Nanobody variants against the exodeoxyribonuclease 7 small subunit

The target, exodeoxyribonuclease 7 small subunit from Actinomycetes: MSEEDGKQKPTYEQARTRLEEIVTRLESGGAPLAESMKLWEAGEKLAAYCQQFLDSAKEKIEASKQTES

The starting nanobody, numbered sequentially rather than by an antibody scheme: EVQLVESGGGLVKPGGSLRLSCAASGFSLSLNTSAWFRQAPGKEREFVSAIKWTGDTYYADSVKGRFTISRDNAKNSLYLQMNSLRAEDTAVYYCAAEVFDFGDDDIWILNVWGQGTLVTVSS

Backbone model:
């Protein structure tokens, strides 16, 4: 479903990798203040996004346990 | 509102050199991964080179040692230095970027493409 041809939801792996790279950049201390603020905000959003995938996987695992037993 | 505009294409003889430029607007190249692709007539678009926002660079085997990707963060511009050009390098070259968009509602990846610039390598 690439409705706008160039727009898509990140996969878990894409989001996690970007988050790790952002954290590394912030830890290096080389970014200008305005860039650092944008990166920090992006990192918070990406962390929440990644958590959403983990929560969904947890729910599927619990559902499977209930139907097998 | 996000845009990539290529320039620097033209006609060059085999063995020559050419430098392509790509100006970005509406987003920062220093915060996103960008790349060059090319498409020869009658062929599929192929990867040429990429530079991650981290600075790591990647090249297709067919261009390693001859092409150099670089980025000027102050000018928000991407470059491709092409040396030792061959007839098979003839193609339309596209600048592209994978842009993370952190809008109010959700997170998206935007795949931004330029219009292309023609490079012809011919005697």
């Amino acid at each position: 479903m690439s409705e706008e041809d160039g727009k898509q939801k990140p996969t878990y792996e894409q989001a996690r990798t970007r988050l790790e790279e952002i954290v590394t950049r912030l830890e290096s201390g080389g970014a200008p203040l305005a860039e650092s603020m944008k990166l920090w905000e992006a990192g918070e959003k990406l962390a929440a996004y990644c958590q959403q995938f983990l929560d969904s996987a947890k729910e599927k695992i619990e559902a499977s346990k209930q139907t097998e037993s | 509102e996000v845009q990539l505009v290529e320039s620097g294409g033209g006609l060059v003889k085999p063995g020559g050199s050419l430098r392509l430029s790509c100006a970005a607007s509406g987003f920062s190249l220093s915060l996103n991964t960008s790349a060059w692709f090319r498409q020869a007539p009658g062929k599929e678009r192929e990867f040429v080179s990429a530079i991650k926002w981290t600075g790591d660079t990647y090249y297709a085997d067919s261009v390693k040692g001859r092409f150099t990707i670089s980025r000027d963060n102050a000018k928000n511009s991407l470059y491709l230095q092409m040396n030792s050009l061959r007839a098979e390098d003839t193609a339309v070259y596209y600048c592209a970027a994978e842009v993370f968009d952190f809008g109010d509602d959700d997170i998206w990846i935007l795949n931004v493409w330029g219009q292309g610039t023609l490079v012809t390598v011919s005697s």

The site combines the target's N-terminal segment, Met1 to Pro10, with a helical surface between Gln14 and Tyr49. The binder's CDR3 pairs with a short strand in that segment and reaches across to the helices, where CDR1 and CDR2 also sit. All structures and outcomes here are computed, not measured.

The first mutant changes isoleucine 109 to leucine and leucine 110 to asparagine, leaving predicted association about level with the parent sequence. Both positions are in CDR3. Leu109 keeps the backbone hydrogen bond to target Gln8 but loses contact with target Pro10 and Gln14, while Asn110 still rests against target Lys7. Neither mutation is kept.

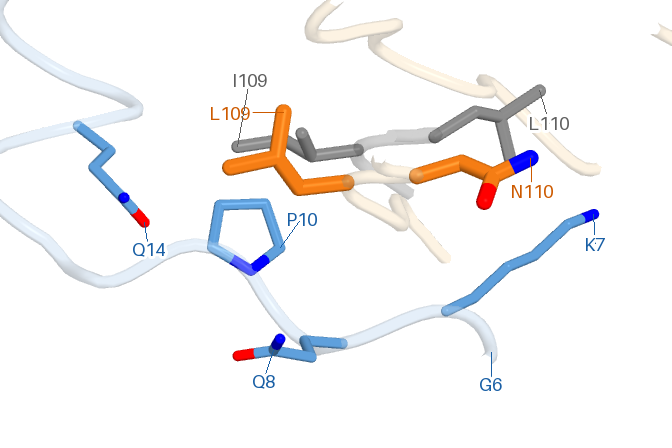
Isoleucine 109 to leucine and leucine 110 to asparagine, old side chains gray and new orange, with target Lys7, Gln8, Pro10 and Gln14 in blue. Each close-up shows one of several predicted models, with close polar atoms joined by dashes; a bond that most other predictions lack is treated as absent in the text.

With threonine 54 to asparagine and isoleucine 107 to phenylalanine, the binder is predicted to perform worse. In the parent, Thr54 in CDR2 touches target Glu21, and Ile107 in CDR3 lies among target Pro10, Lys45, Leu46 and Tyr49. A ring may crowd that space, but there is no reliable model of the complex to check.

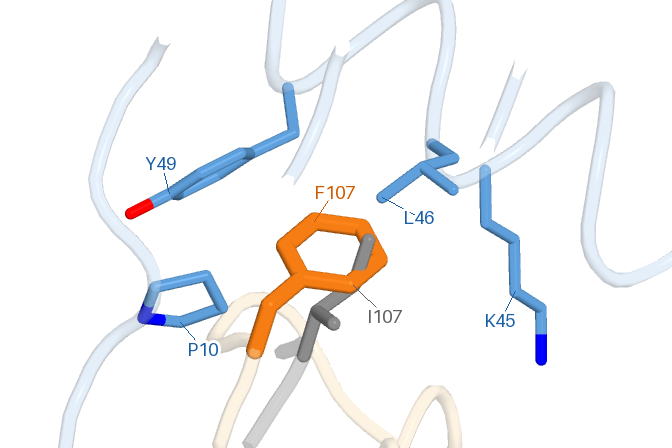
Isoleucine 107 to phenylalanine, with target Pro10, Lys45, Leu46 and Tyr49.

Next come threonine 54 to serine and asparagine 111 to arginine. Predicted binding declines. Serine removes a methyl group near target Glu21, and arginine adds bulk and charge where CDR3 pairs with the backbone of target Gly6. The mutant's placement is uncertain, so either could be responsible.

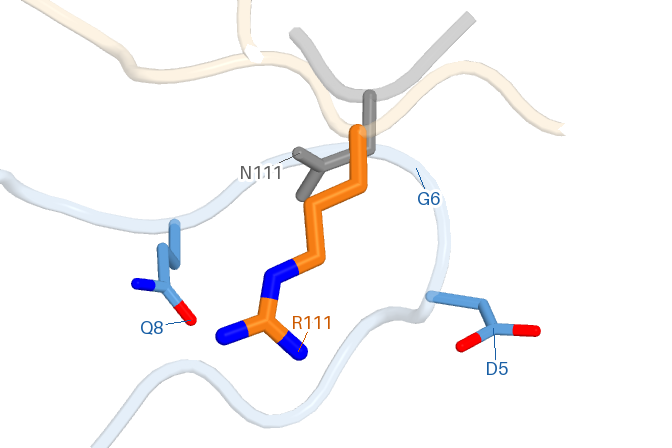
Asparagine 111 to arginine, with target Asp5, Gly6 and Gln8.

Changing phenylalanine 102 to asparagine and isoleucine 107 to leucine weakens the modelled association. Phe102 in CDR3 covers target Ala42, Lys45 and Leu46, a largely nonpolar patch that probably suits a small amide poorly. Leu107 also shifts a branch point nearby, and no dependable structure separates the two effects.

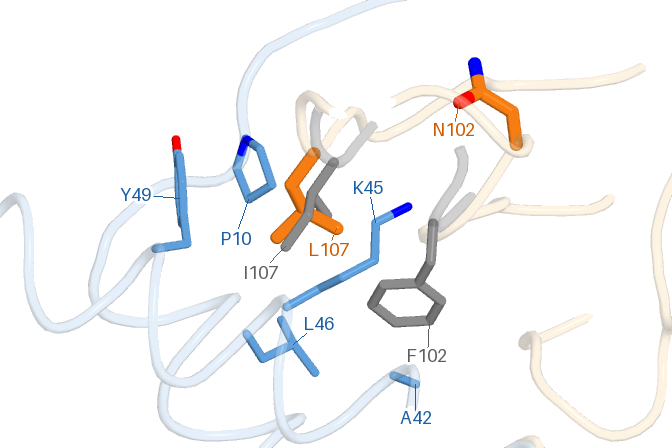
Phenylalanine 102 to asparagine and isoleucine 107 to leucine, with target Ala42, Lys45, Leu46 and Tyr49.

The mutant with isoleucine 107 to valine and leucine 110 to isoleucine is predicted to perform on a par with the parent sequence. The shorter Val107 no longer reaches target Leu46 but gains a backbone hydrogen bond to target Lys9, and Ile110 stays against target Lys7. The starting sequence remains the parent.

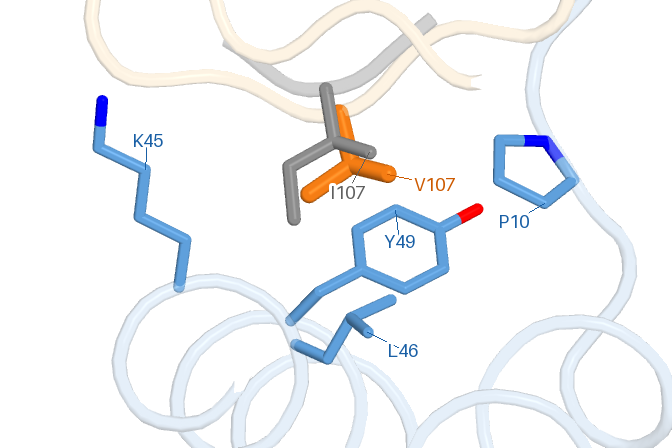
Isoleucine 107 to valine, with target Pro10, Lys45, Leu46 and Tyr49.

Now take tryptophan 53 to valine with leucine 110 to asparagine. Predicted binding improves, and this becomes the parent sequence. In CDR2, Val53 still touches target Glu21, Ile22 and Arg25, giving up the indole's hydrogen bond to that glutamate and its contact with target Arg18. Binder Asn32 now hydrogen bonds to that arginine, while binder Ser30 and Thr54 reach target Glu35 and Thr24, respectively. Asn110 stays on target Lys7. A smaller residue 53 may let the neighboring loops settle closer, though neither mutation is tested alone.

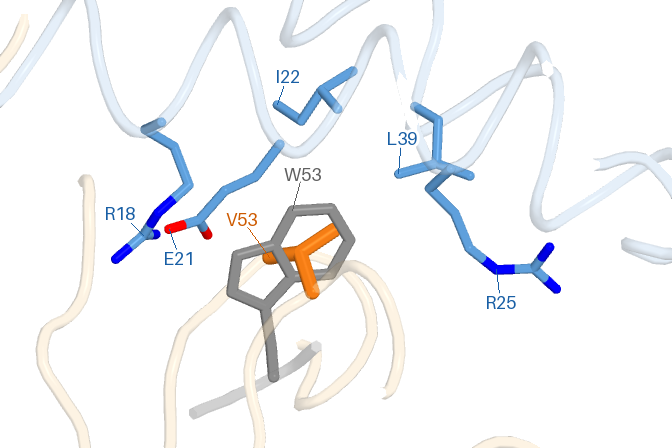
Tryptophan 53 to valine, with target Arg18, Glu21, Ile22 and Arg25.

Relative to this parent, phenylalanine 102 to aspartate with tryptophan 108 to leucine greatly weakens predicted association. Asp102 forms a salt bridge with target Lys45 but leaves target Ala42 and Leu46, whereas Leu108 still lies along target Lys7 to Lys9. This suggests that a charge pair is a poor substitute for nonpolar burial, although the smaller residue 108 may contribute.

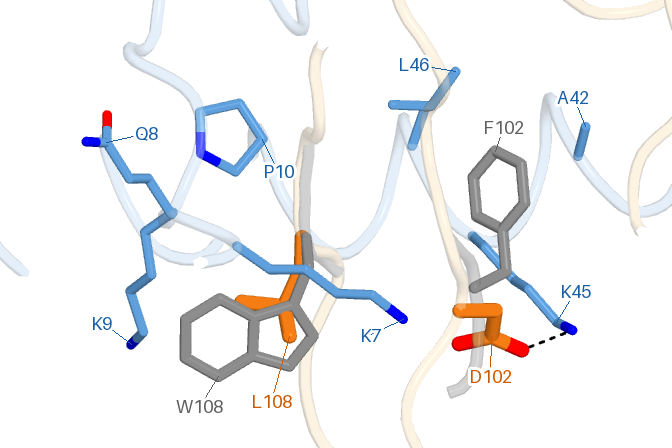
Phenylalanine 102 to aspartate and tryptophan 108 to leucine, with target Lys7 to Pro10, Ala42, Lys45 and Leu46.

Combining phenylalanine 100 to arginine, phenylalanine 102 to histidine and asparagine 110 to leucine gives a far worse predicted binder. The parent's Phe100 nestles among target Pro10, Gln14, Ala15, Arg18 and Leu46, so arginine there would put like charges together, and histidine makes position 102 more polar. Both explanations are inferences, since the mutant cannot be placed reliably.

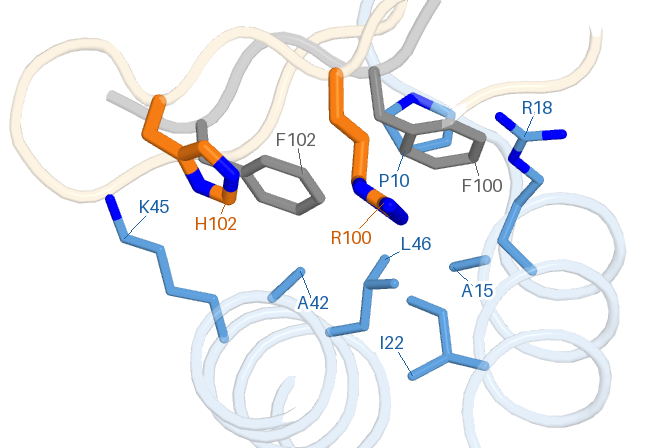
Phenylalanine 100 to arginine and phenylalanine 102 to histidine, with target Pro10, Arg18, Ala42 and Leu46.

Two CDR3 acids change next: glutamate 98 to aspartate and aspartate 106 to serine. Computed binding declines. The shorter Asp98 keeps a backbone hydrogen bond to target Arg18 but loses the salt bridge, and neutral Ser106 hardly reaches target Lys9, the aspartate's former partner. Losing these charge pairs plausibly explains the drop.

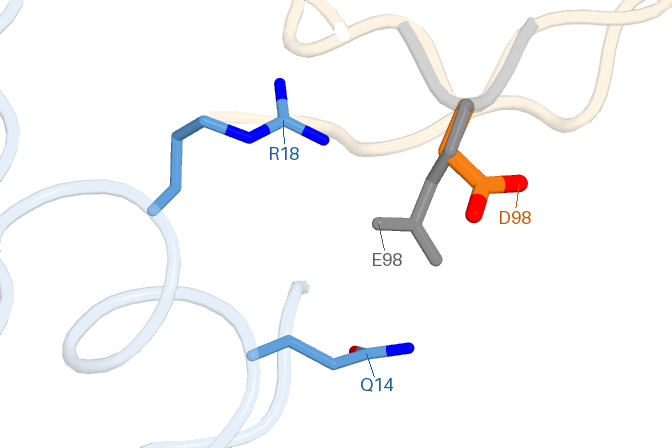
Glutamate 98 to aspartate, with target Gln14 and Arg18.

Threonine 33 to lysine with valine 53 to tryptophan sharply weakens predicted association. Thr33 in CDR1 only grazes target Arg18 and Glu21. A long cation near that arginine, together with the restored indole, could overcrowd the region, but the model is too uncertain to show it.

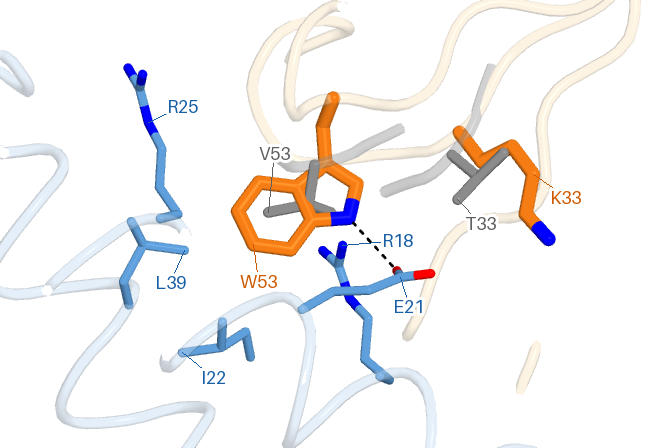
Threonine 33 to lysine and valine 53 to tryptophan, with target Arg18, Glu21, Ile22 and Arg25.

The form carrying asparagine 32 to tryptophan and isoleucine 107 to valine is expected to perform far worse than the parent sequence. Trp32 leans on target Arg18, which loses its hydrogen bonds to binder residues 31, 32 and 98. Val107 drops away from target Lys45 and Leu46. Since valine was tolerated earlier, disruption around the arginine looks the likelier cause.

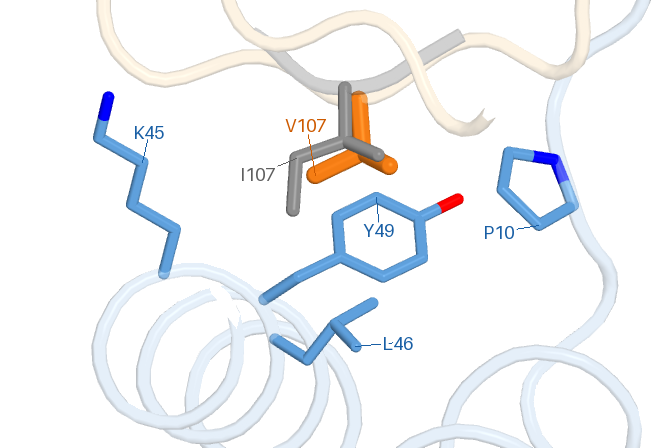
Isoleucine 107 to valine, with target Pro10, Lys45, Leu46 and Tyr49.

Three mutations come together: phenylalanine 102 to leucine, isoleucine 107 to glutamate and isoleucine 109 to phenylalanine. Predicted binding falls. Leu102 touches only target Lys45, Glu107 retains only target Pro10 and Tyr49, and Phe109 preserves the backbone pairing. Neither 102 nor 107 now covers target Leu46, and salt bridges to target Glu21 and Lys9 disappear, any of which could matter.

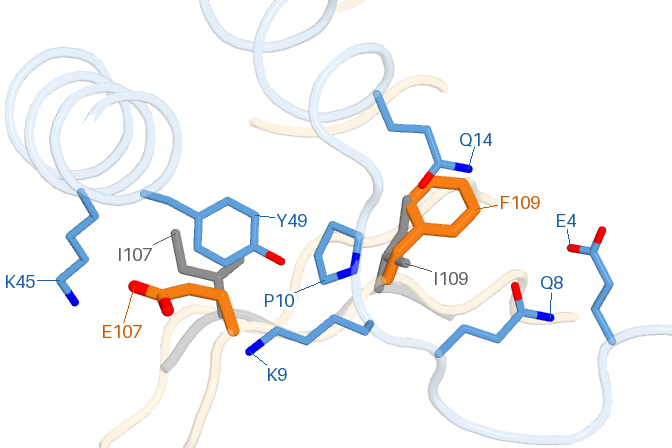
Isoleucine 107 to glutamate and isoleucine 109 to phenylalanine, with target Gln8, Pro10, Gln14 and Tyr49.

Phenylalanine 102 to leucine, aspartate 106 to glutamate and isoleucine 109 to valine together strengthen predicted association, and all are carried forward. Here, with Ile107 present, Leu102 covers target Ala42 and Leu46 and makes a backbone hydrogen bond to target Lys45, which also gains a salt bridge from binder Asp104. These contacts may outweigh Glu106 losing the bridge to target Lys9 and Val109 no longer reaching target Gln14.

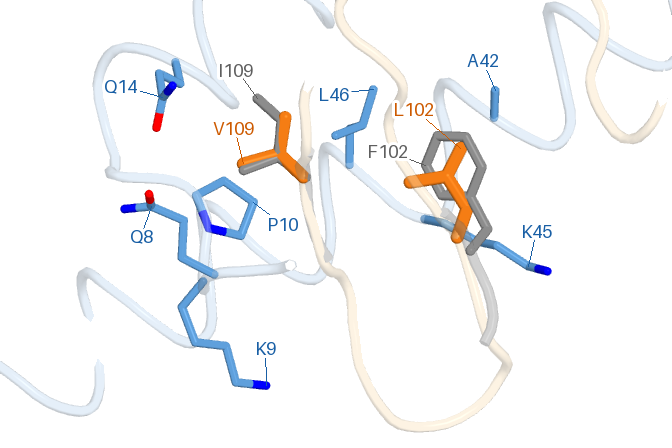
Phenylalanine 102 to leucine and isoleucine 109 to valine, with target Gln8, Pro10, Ala42, Lys45 and Leu46.

With leucine 31 to glutamate, lysine 52 to histidine and asparagine 111 to arginine, predicted performance is far below the new parent sequence. No trustworthy complex emerges. Glutamate would put charge where binder Leu31 meets target Lys38 and Leu39, and histidine would probably forfeit the salt bridge to target Glu21. Arg111 also appeared in an earlier declining mutant.

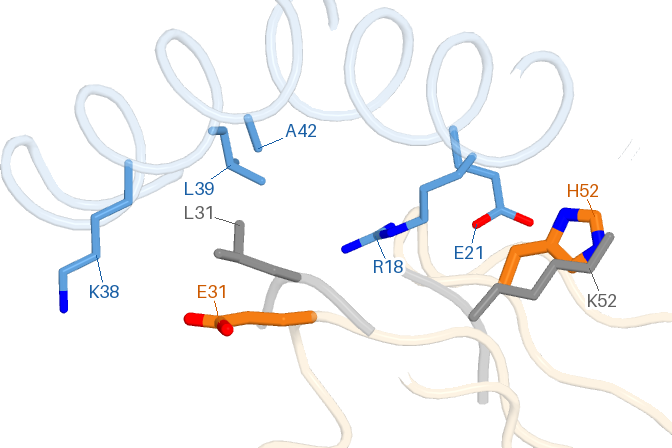
Leucine 31 to glutamate and lysine 52 to histidine, with target Arg18, Glu21, Lys38 and Leu39.

Aspartate 101 to glutamine with tryptophan 108 to isoleucine leaves modelled association essentially unchanged, and neither is kept. Gln101 gives up a salt bridge to target Lys7, while Ile108 holds target Lys7 and Gln8 but not Lys9. Apparently neither that bridge nor the indole is essential here.

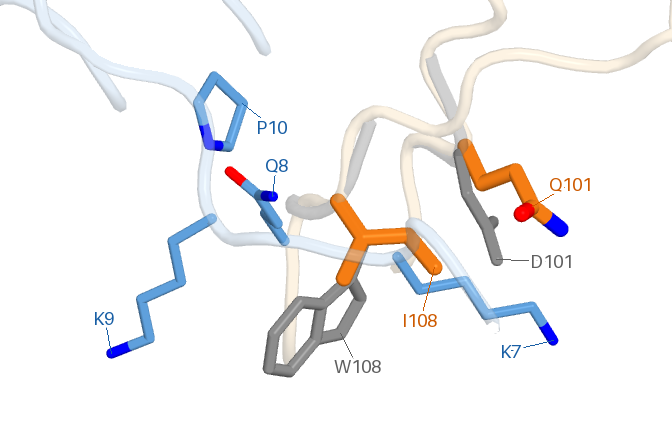
Aspartate 101 to glutamine and tryptophan 108 to isoleucine, with target Lys7 to Pro10.

The mutant with asparagine 32 to alanine and valine 109 to leucine is predicted to perform better, and becomes the parent sequence. Ala32 surrenders the hydrogen bond to target Arg18, but binder Thr33 supplies one, and the longer Leu109 reaches target Gln14 as well as Pro10. Binder Glu98 now touches target Met1, and binder framework Arg45 bonds to the backbone of target Glu3. This broader hold on the N-terminus may offset contacts lost at target Lys45 and Leu46.

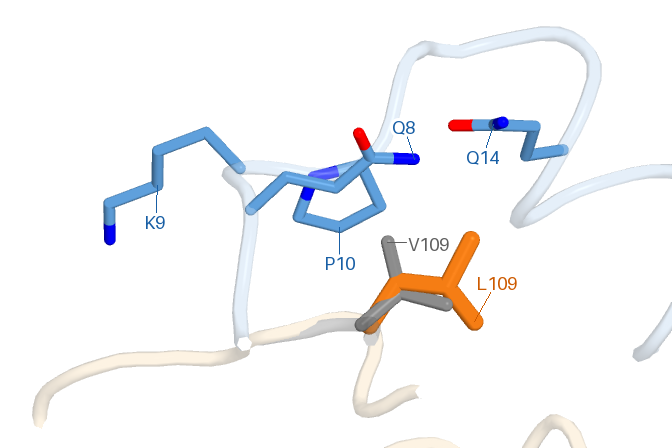
Valine 109 to leucine, with target Gln8, Lys9, Pro10 and Gln14.

Then come leucine 109 to methionine and asparagine 111 to glycine. Predicted binding declines steeply. Met109 keeps the leucine's contacts, but Gly111 loses the hydrogen bonds to target Ser2 and Gly6, and binder Arg45, Glu98 and Trp113 lose contacts with the target's first residues. Glycine's flexibility and missing side chain may loosen that whole segment.

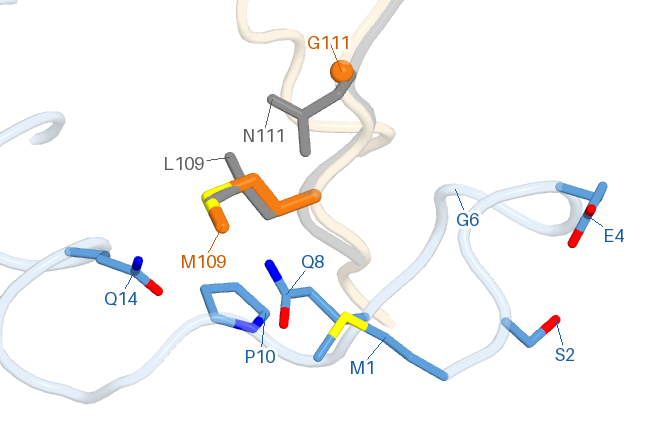
Leucine 109 to methionine and asparagine 111 to glycine, with target Ser2, Gly6, Gln8 and Pro10.

The best design carries Ala32, Val53, Leu102, Glu106, Leu109 and Asn110, and is predicted to bind far better than the start, with a confidently modelled interface: EVQLVESGGGLVKPGGSLRLSCAASGFSLSLATSAWFRQAPGKEREFVSAIKVTGDTYYADSVKGRFTISRDNAKNSLYLQMNSLRAEDTAVYYCAAEVFDLGDDEIWLNNVWGQGTLVTVSS

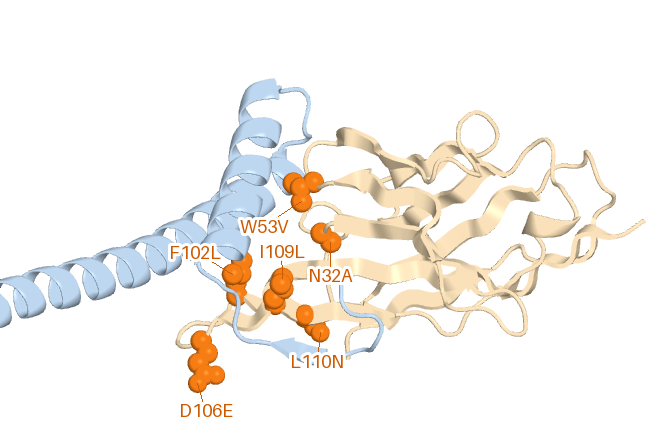
The final complex, target pale blue and binder pale orange, with side chains that differ from the start as orange spheres.

Overall, the predictions favor a CDR3 that lays nonpolar side chains on the target's helices: phenylalanine at 100, leucine or phenylalanine at 102, and isoleucine or valine at 107. Along the target's N-terminal segment they favor backbone pairing through an aliphatic residue at binder position 109 and asparagine at 111, with more freedom at 108 and 110. Around target Arg18 and Glu21, they favor keeping binder Leu31, Lys52 and Glu98, with compact residues at 32, 33 and 53. The mutations come in groups, so individual blame is tentative, but the predictions argue against polar or charged residues at binder positions 100, 102 and 107, bulk at 32 and 33, and glycine or arginine at 111.